The starting design is a 94-residue minibinder set against a DUF924-domain-containing protein from Coccomyxa. All structures and binding changes described here come from computer prediction rather than laboratory measurement.

Target sequence: MESVDPRAEDILKYWLGTDYRTHPPHFYDKTLSKLWFNGGSAVDEVVRERFGEVVEEAAAGGLQQWRHGYEALAGVIVRDQFTRNVFRGTSKMCSLDQEALSLARRLVDSGEAQQIIPPHRVWLYMPYMHSEALQDQQECVRLFRELEAECRQLPGGGEPMAARAADSARYAAAHEAVIRRWGRFPHRNALLGRDSTPEEAAGLQDGTIPNF

Starting binder: MGGILFLDDDDLTEEEQRERRVLRAMMDKVMEEGIDPVDLQNPDLFPEVDEEDFRVFFKELEKRIEELKKEGKAKSIDKMDNDDLFLLLIFLFQ

In silico complex, binder last:
């Protein structure tokens, strides 16, 4: 297939697996699930060490050439996921959310997203889940439900990936509920230096606002 | 509790796997149809899950809600709207 920037390839091999180019559309790997959802501070350290320079380049306005196909997906992962690993606990961890979303939306709206197989496409959709716009949250739920349906129609083994997409839709719906209720993610207020409203402060105190 | 929705079956006890099936069914009901919160206790609205698993889950849900209420951190189920309920489910089982 097309050649990609070596740094984008390194990102994709780390995040999606060294053999990601050979994955079938219904691919599912428990080891990668642990990396993504159960990696903790150890993953933060690996990402910081291996990809810190590329994250800093994106934060400085670079990497604009990663605009199509899997290079664009690498650009989304850097801006949406690795920025969180590198800048955890600081105001910078969400700083590239809008750029990640803009890139993802372009691929979704153009139909290019369909060139990325379902297990990898989950990461293209994640920036929608991080948006503070209700319309983007509604789109996120729709995209994951559509992905679930696509996976259930795959011959010979789509059920594990379909179940993953369904769980992602449930998680997206939780994010949507927060945005519908408060218009933003109040759990980010402290990190962003934003004053909480009395209603947000009550929800943060009583646990009705999850810490995503 | 590292968010039981995204962990593989191999990383969950059998008890956690049963819990996740009920959680998914409740979340889907709220997302797709909505539910009157007082009906949340009724296993007949969740025919896709085992009734005993449902009853165990709901008892644990009630216990956790009651603990939060004692701390001023939750309202009664009958006073929650569907968004409140959905967020609570994510919070408690994440």

The binder lays its first and fourth helices against a helical, arginine-rich face of the target. Binder D28, E32, D83 and D84 form salt bridges among target R145, R170, R180 and R181, while binder M31, F86, L87 and I90 cover a patch around target A173, A174 and A177. The binder's N-terminal loop reaches target K30, K34 and Y171. This design is the first running best, and every edit is to the binder.

The first mutant is L7->I/E32->Y/D84->N/F86->L. L7 has no stable partner, E32 and D84 pair with target R145 and R181, and F86 lies on target R170, A173 and A174. Predicted binding is about flat against the running best. Y32 rests on R145, N84 loses its partner, and L86 keeps the alanines. Neither salt bridge seems indispensable here.

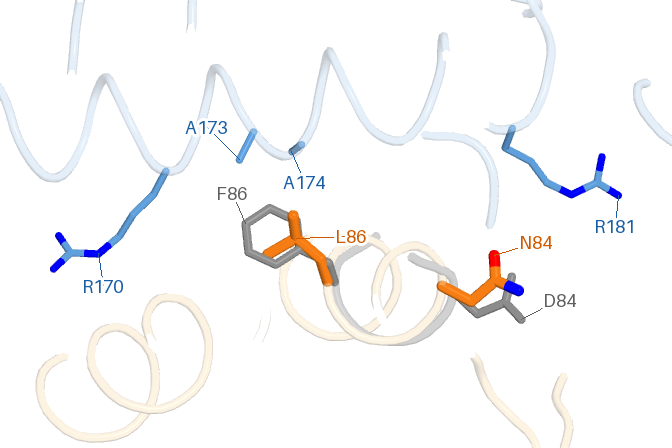
F86->L and D84->N near target R170, A173, A174 and R181, with old side chains gray, new ones orange and target residues blue. These views use one predicted model apiece and draw its polar contacts as dashes; the text counts only contacts that most of the models share.

L7->F/M31->I changes the same loop position and a methionine lying against target R145, A169, R170 and A173. Interaction with the target is predicted to be essentially unaffected. F7 finds no partner, and I31 keeps all but A169, suggesting that another medium-sized hydrophobic side chain can serve.

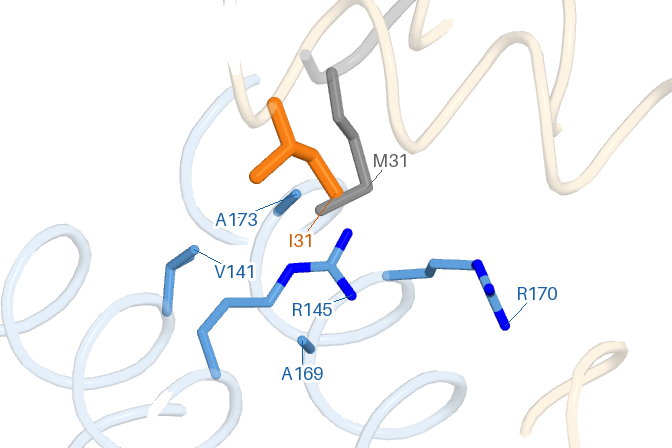
M31->I near target R145, A169, R170 and A173.

In D11->G/D83->E, loop residue D11 gives up a side chain paired with target K34, and D83, which touches target A177 and pairs with R180, grows longer. This is likely a far poorer binder than the running best. G11 contacts nothing, and E83 hydrogen-bonds to the backbone of target R181 instead of bridging to R180. Either lost charge pair could contribute.

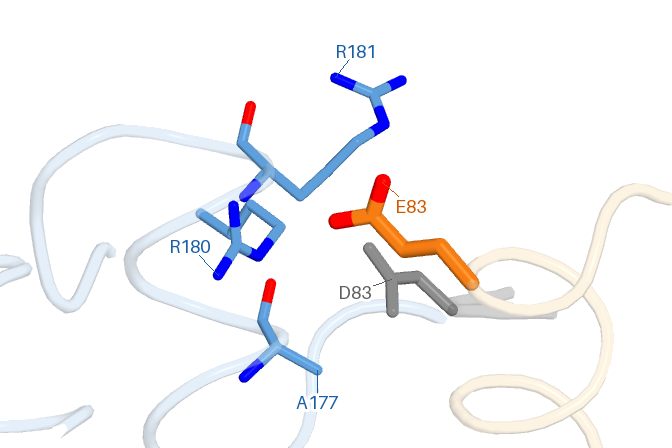
D83->E near target A177, R180 and R181.

D10->M/D11->E/I90->V/Q94->E alters the partners of target K30 and K34, an isoleucine on target Y171 and A174, and a terminal glutamine grazing target Y171, N211 and F212. The edits are predicted to make the design bind worse. V90 and E94 reach target P210, but both lysine bridges vanish, plausibly loosening the loop.

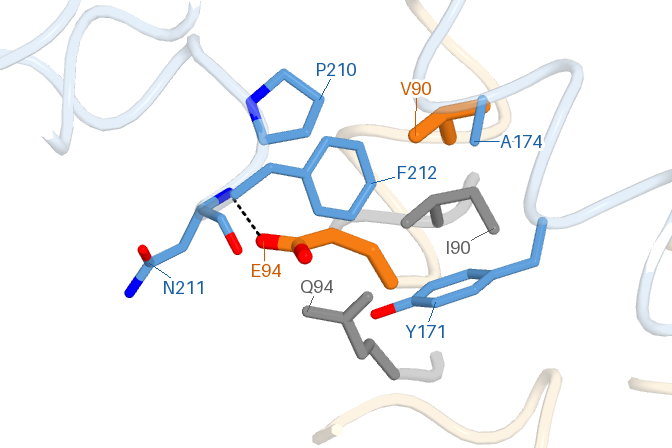
I90->V and Q94->E near target Y171, A174, P210 and N211.

Next comes M31->E/E32->P/K73->R/F91->Y. M31 and E32 both meet target R145, while K73 and F91 touch target D206 and G207. The expected effect is to reduce binding. R73 and Y91 hydrogen-bond to the D206 backbone, but E31 and P32 only brush R145. Lost hydrophobic cover and a helix-disturbing proline may outweigh the new bonds.

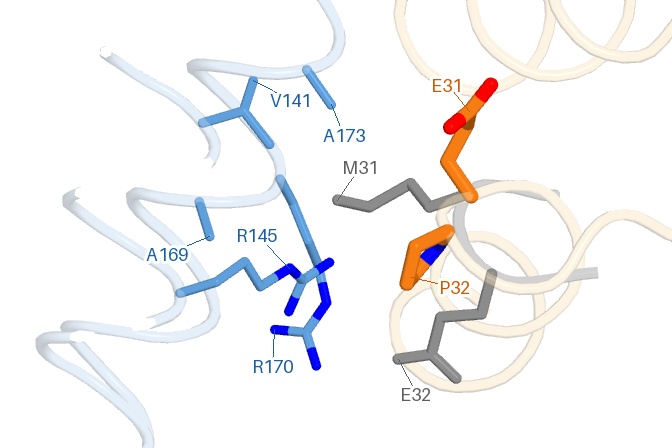
M31->E and E32->P near target R145, A169, R170 and A173.

F6->I/L7->M/D10->G/K73->R replaces a ring nestled among target F37, D167, S168 and Y171, along with the unengaged L7 and the partners of target K30 and D206. The modelled binder grips less firmly than the running best. I6 keeps only F37, M7 and G10 have no partners, and R73 stays on D206. Weaker loop anchoring is a possible cause.

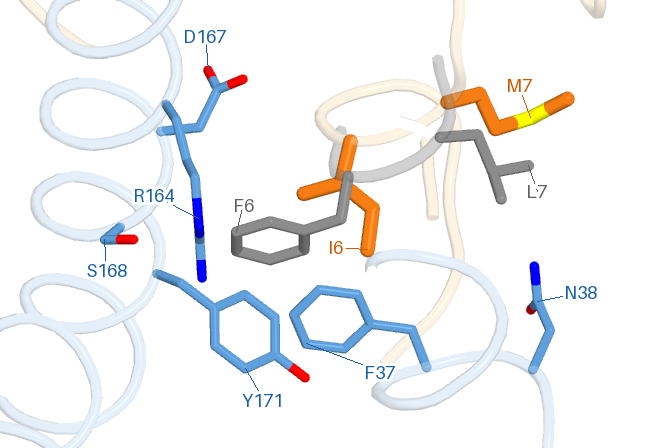
F6->I and L7->M near target F37, D167, S168 and Y171.

G3->S/F6->D/K75->E/D83->L changes that ring again, together with G3 and K75, which lack partners, and the aspartate paired with target R180. Computed binding is roughly level. D6 loses the ring's contacts, while L83 lies along target A177, R180 and R181, and binder F86 and L87 gain packing nearby. These gains may offset the losses, so F6 is not strictly required.

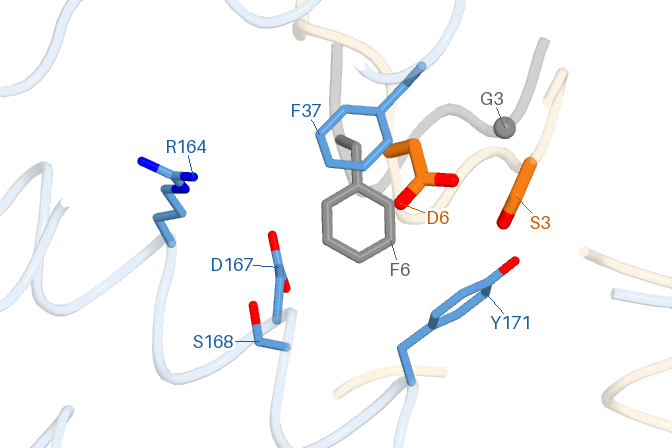
F6->D and G3->S near target F37, D167, S168 and Y171.

D11->Q/D83->E returns to the partners of target K34 and R180. Interaction is predicted to be disfavoured. Q11 hydrogen-bonds to target S33 and touches K34 without a charge pair. E83 keeps the R180 bridge, yet binder D28 and M31 lose target R145. Breaking the R180 bridge therefore cannot explain both mutants carrying E83.

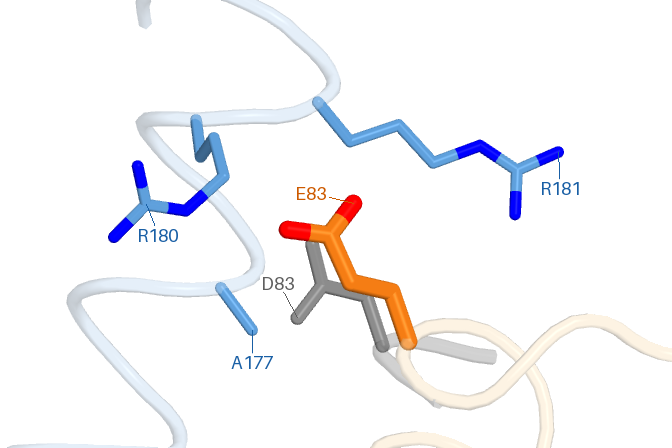
D83->E beside target A177, R180 and R181.

F6->S/D10->A/K73->R/F86->E alters the loop's ring, the partners of target K30 and D206, and the ring covering target A173 and A174. The result is likely a much poorer binder. No reliable bound arrangement emerges, so new contacts cannot be read. Placing a charge over the alanine patch, where leucine is tolerated, is one plausible cost.

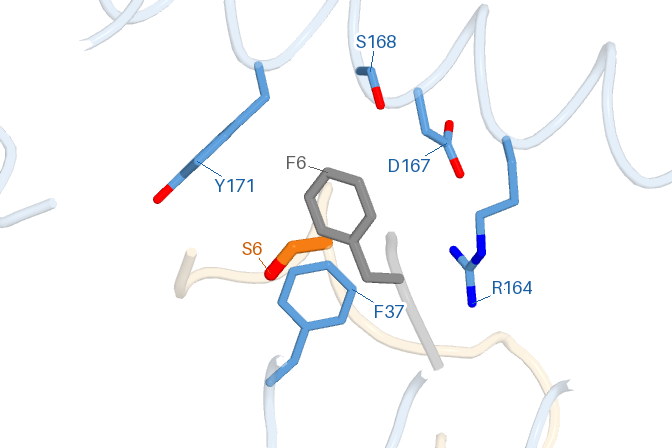
F6->S near target F37, D167, S168 and Y171.

E32->D/D84->E shortens the acid paired with target R145 and lengthens the one paired with target R181. The pair is predicted to make the design bind better, and it becomes the running best. Both salt bridges persist. The new lengths may suit the arginines' positions, though the contacts do not explain the gain or separate the edits.

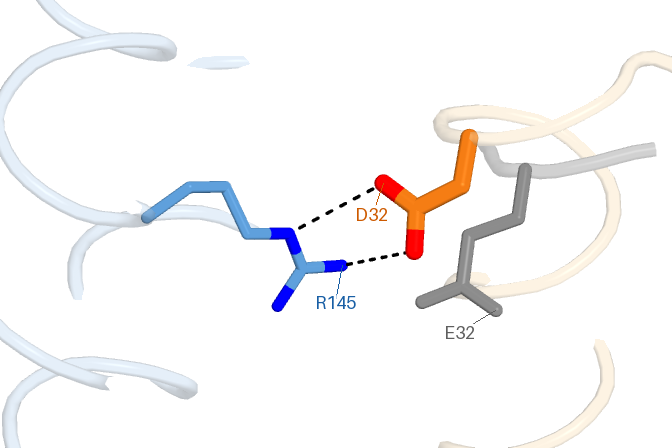
E32->D beside target R145.

On this background comes M1->P/R24->E/K73->F/I90->V. M1 touches target F37 and Y171, K73 touches target D206, and I90 touches target A174. R24, in the first helix, pairs with target D167 but sits against the like-charged R170. The computed effect is to boost binding, and all four edits carry forward. E24 now bridges to R170, although it lies near the acidic D167. P1 has no partner, and F73 and V90 make only glancing contact. The charge reversal is thus an attractive explanation, but it is not isolated.

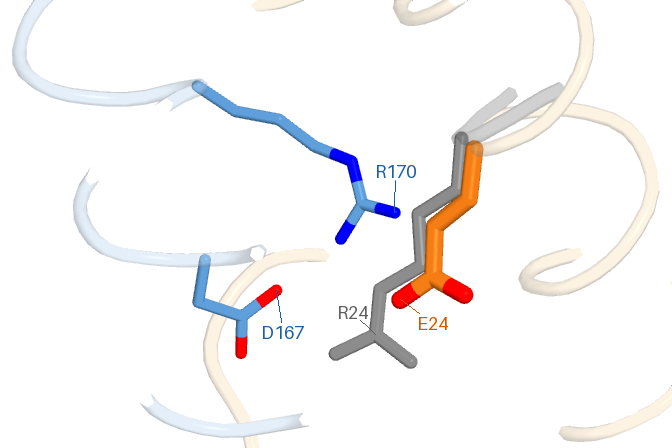
R24->E between target D167 and R170.

M31->W/D32->Y/K75->D/F91->M changes the methionine on target A169 and A173, the acid on target R145, and K75 and F91, both currently without partners. The predicted grip is far less firm than the running best's. The binder shifts, W31 reaches target A174 and A177, and M91 meets target P210. Neither Y32 nor binder D28 bridges to R145. Since Y32 is tolerated earlier, tryptophan's bulk is the stronger suspect.

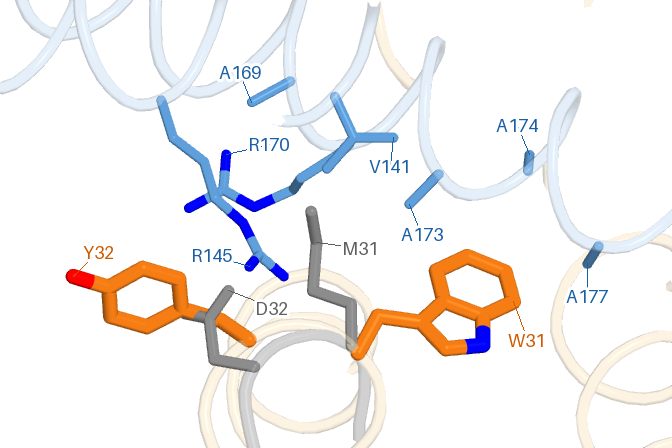
M31->W and D32->Y near target R145, A173, A174 and A177.

E24->R/D28->Q/M31->I/V49->F removes the acids paired with target R170, of which D28 also holds R145. It swaps the methionine beside them and the unengaged V49 too. Predicted binding is sharply down, and the model cannot place the binder with confidence. With I31 tolerated before, the loss of negative charge around R170 is a likely cause.

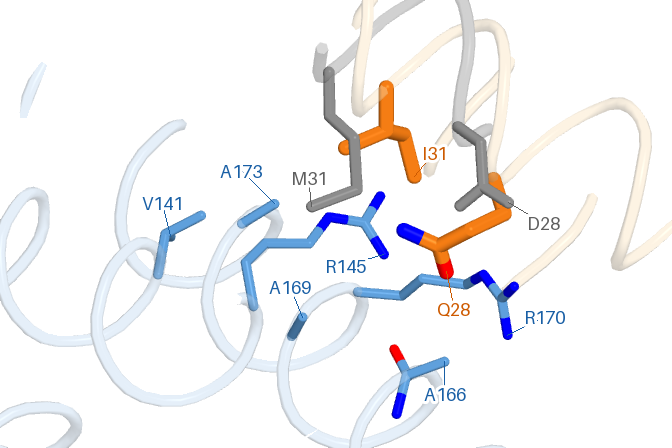
M31->I and D28->Q, overlaid on the running best's pose, near target R145, R170 and A173.

D83->R/L88->V reverses the charge facing target R180 and trims a fourth-helix leucine with no target partner. Interaction is predicted to be strongly disfavoured. R83 touches only target R181, V88 meets target T208, and binder F86 slips off target R170 and A173. Repulsion between arginines would fit, since a neutral leucine at 83 is tolerated.

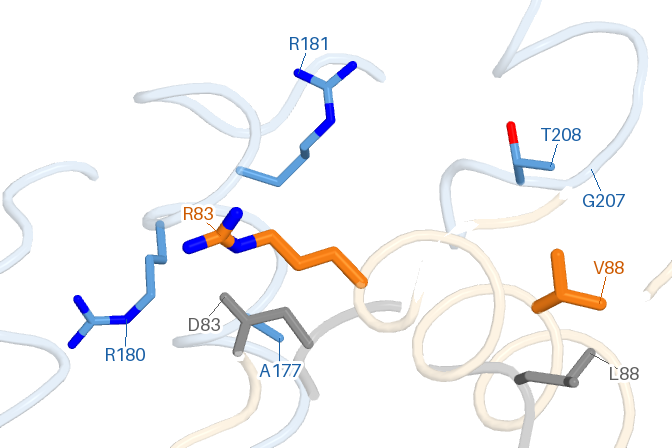
D83->R and L88->V near target R180, R181 and T208.

R20->K/D32->E/D83->E/E84->D edits the unengaged R20 and resizes the acids paired with target R145, R180 and R181. This is likely a far poorer binder than the running best. K20 approaches the like-charged target R164, E32 and E83 lose their salt bridges, and D84 keeps its own. Acid length appears to matter even when charge is conserved.

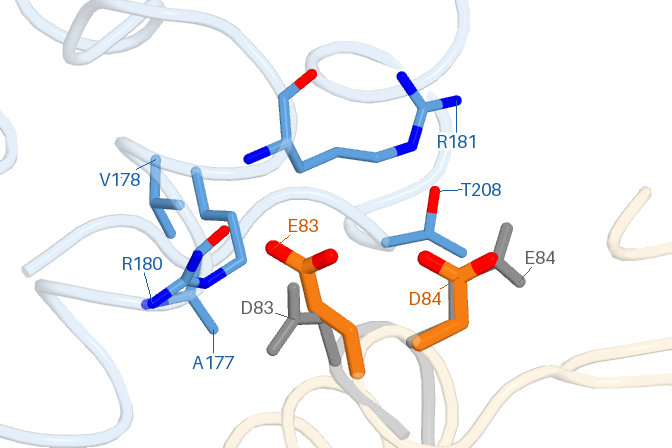
D83->E and E84->D near target A177, R180 and R181.

E24->R/V30->L/D32->E/D81->E restores the original residues facing target R170 and R145, and changes V30 and D81, which have no stable target contact. The design is predicted to bind much worse. L30 and E81 remain unengaged, R24 regains target D167 but again crowds R170, and E32 loses R145. This supports the value of E24 and D32 without separating them.

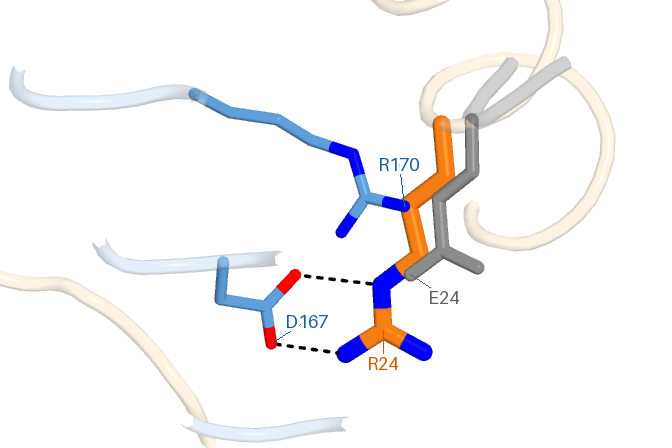
E24->R between target D167 and R170.

D10->E/R20->K lengthens the acid paired with target K30 and swaps the unengaged R20. The expected effect is to leave binding about as it was, and the edits are not kept. E10 retains the bridge and K20 has no partner, so the loop seems to accept either acid here.

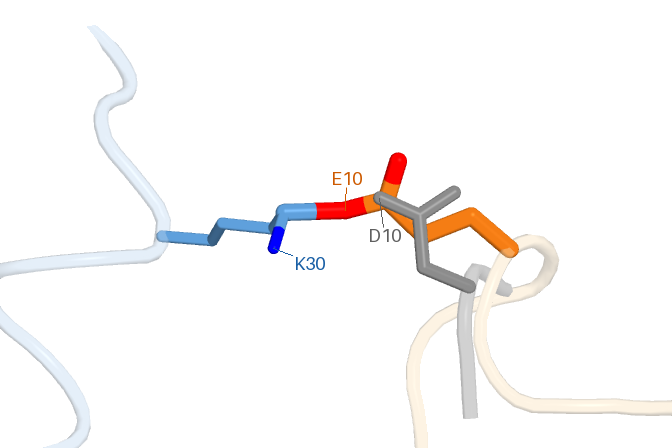
D10->E beside target K30.

The overall best carries M1->P/R24->E/E32->D/K73->F/D84->E/I90->V. It is predicted to bind far better than the start, with a confidently modelled interface.

Final binder: PGGILFLDDDDLTEEEQRERRVLEAMMDKVMDEGIDPVDLQNPDLFPEVDEEDFRVFFKELEKRIEELKKEGFAKSIDKMDNDELFLLLVFLFQ

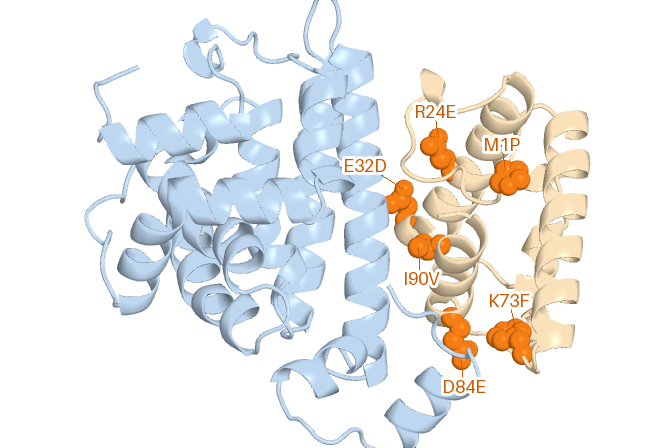
The final complex, with the target pale blue, the binder pale orange and side chains that differ from the start as orange spheres.

The predictions favour a binder that meets this target's arginines with acids and covers the alanines among them with hydrophobic side chains. Binder E24 and D28 surround target R170, D28 and D32 hold R145, D83 faces R180, and E84 faces R181. Binder M27, M31, F86 and L87 supply the packing, from the stem of target R170 across A173, A174 and A177 to P210. Isoleucine at 31 and leucine at 83 or 86 appear tolerable. In the loop, F6 rests on target Y171 and an acid at 10 pairs with target K30, and keeping D11 looks prudent.

Although these edits are all tested in company, the predictions argue against arginine at binder position 24 or 83, tryptophan or glutamate at 31, proline at 32, glutamate at 83 or 86, and loss of the acid at 28.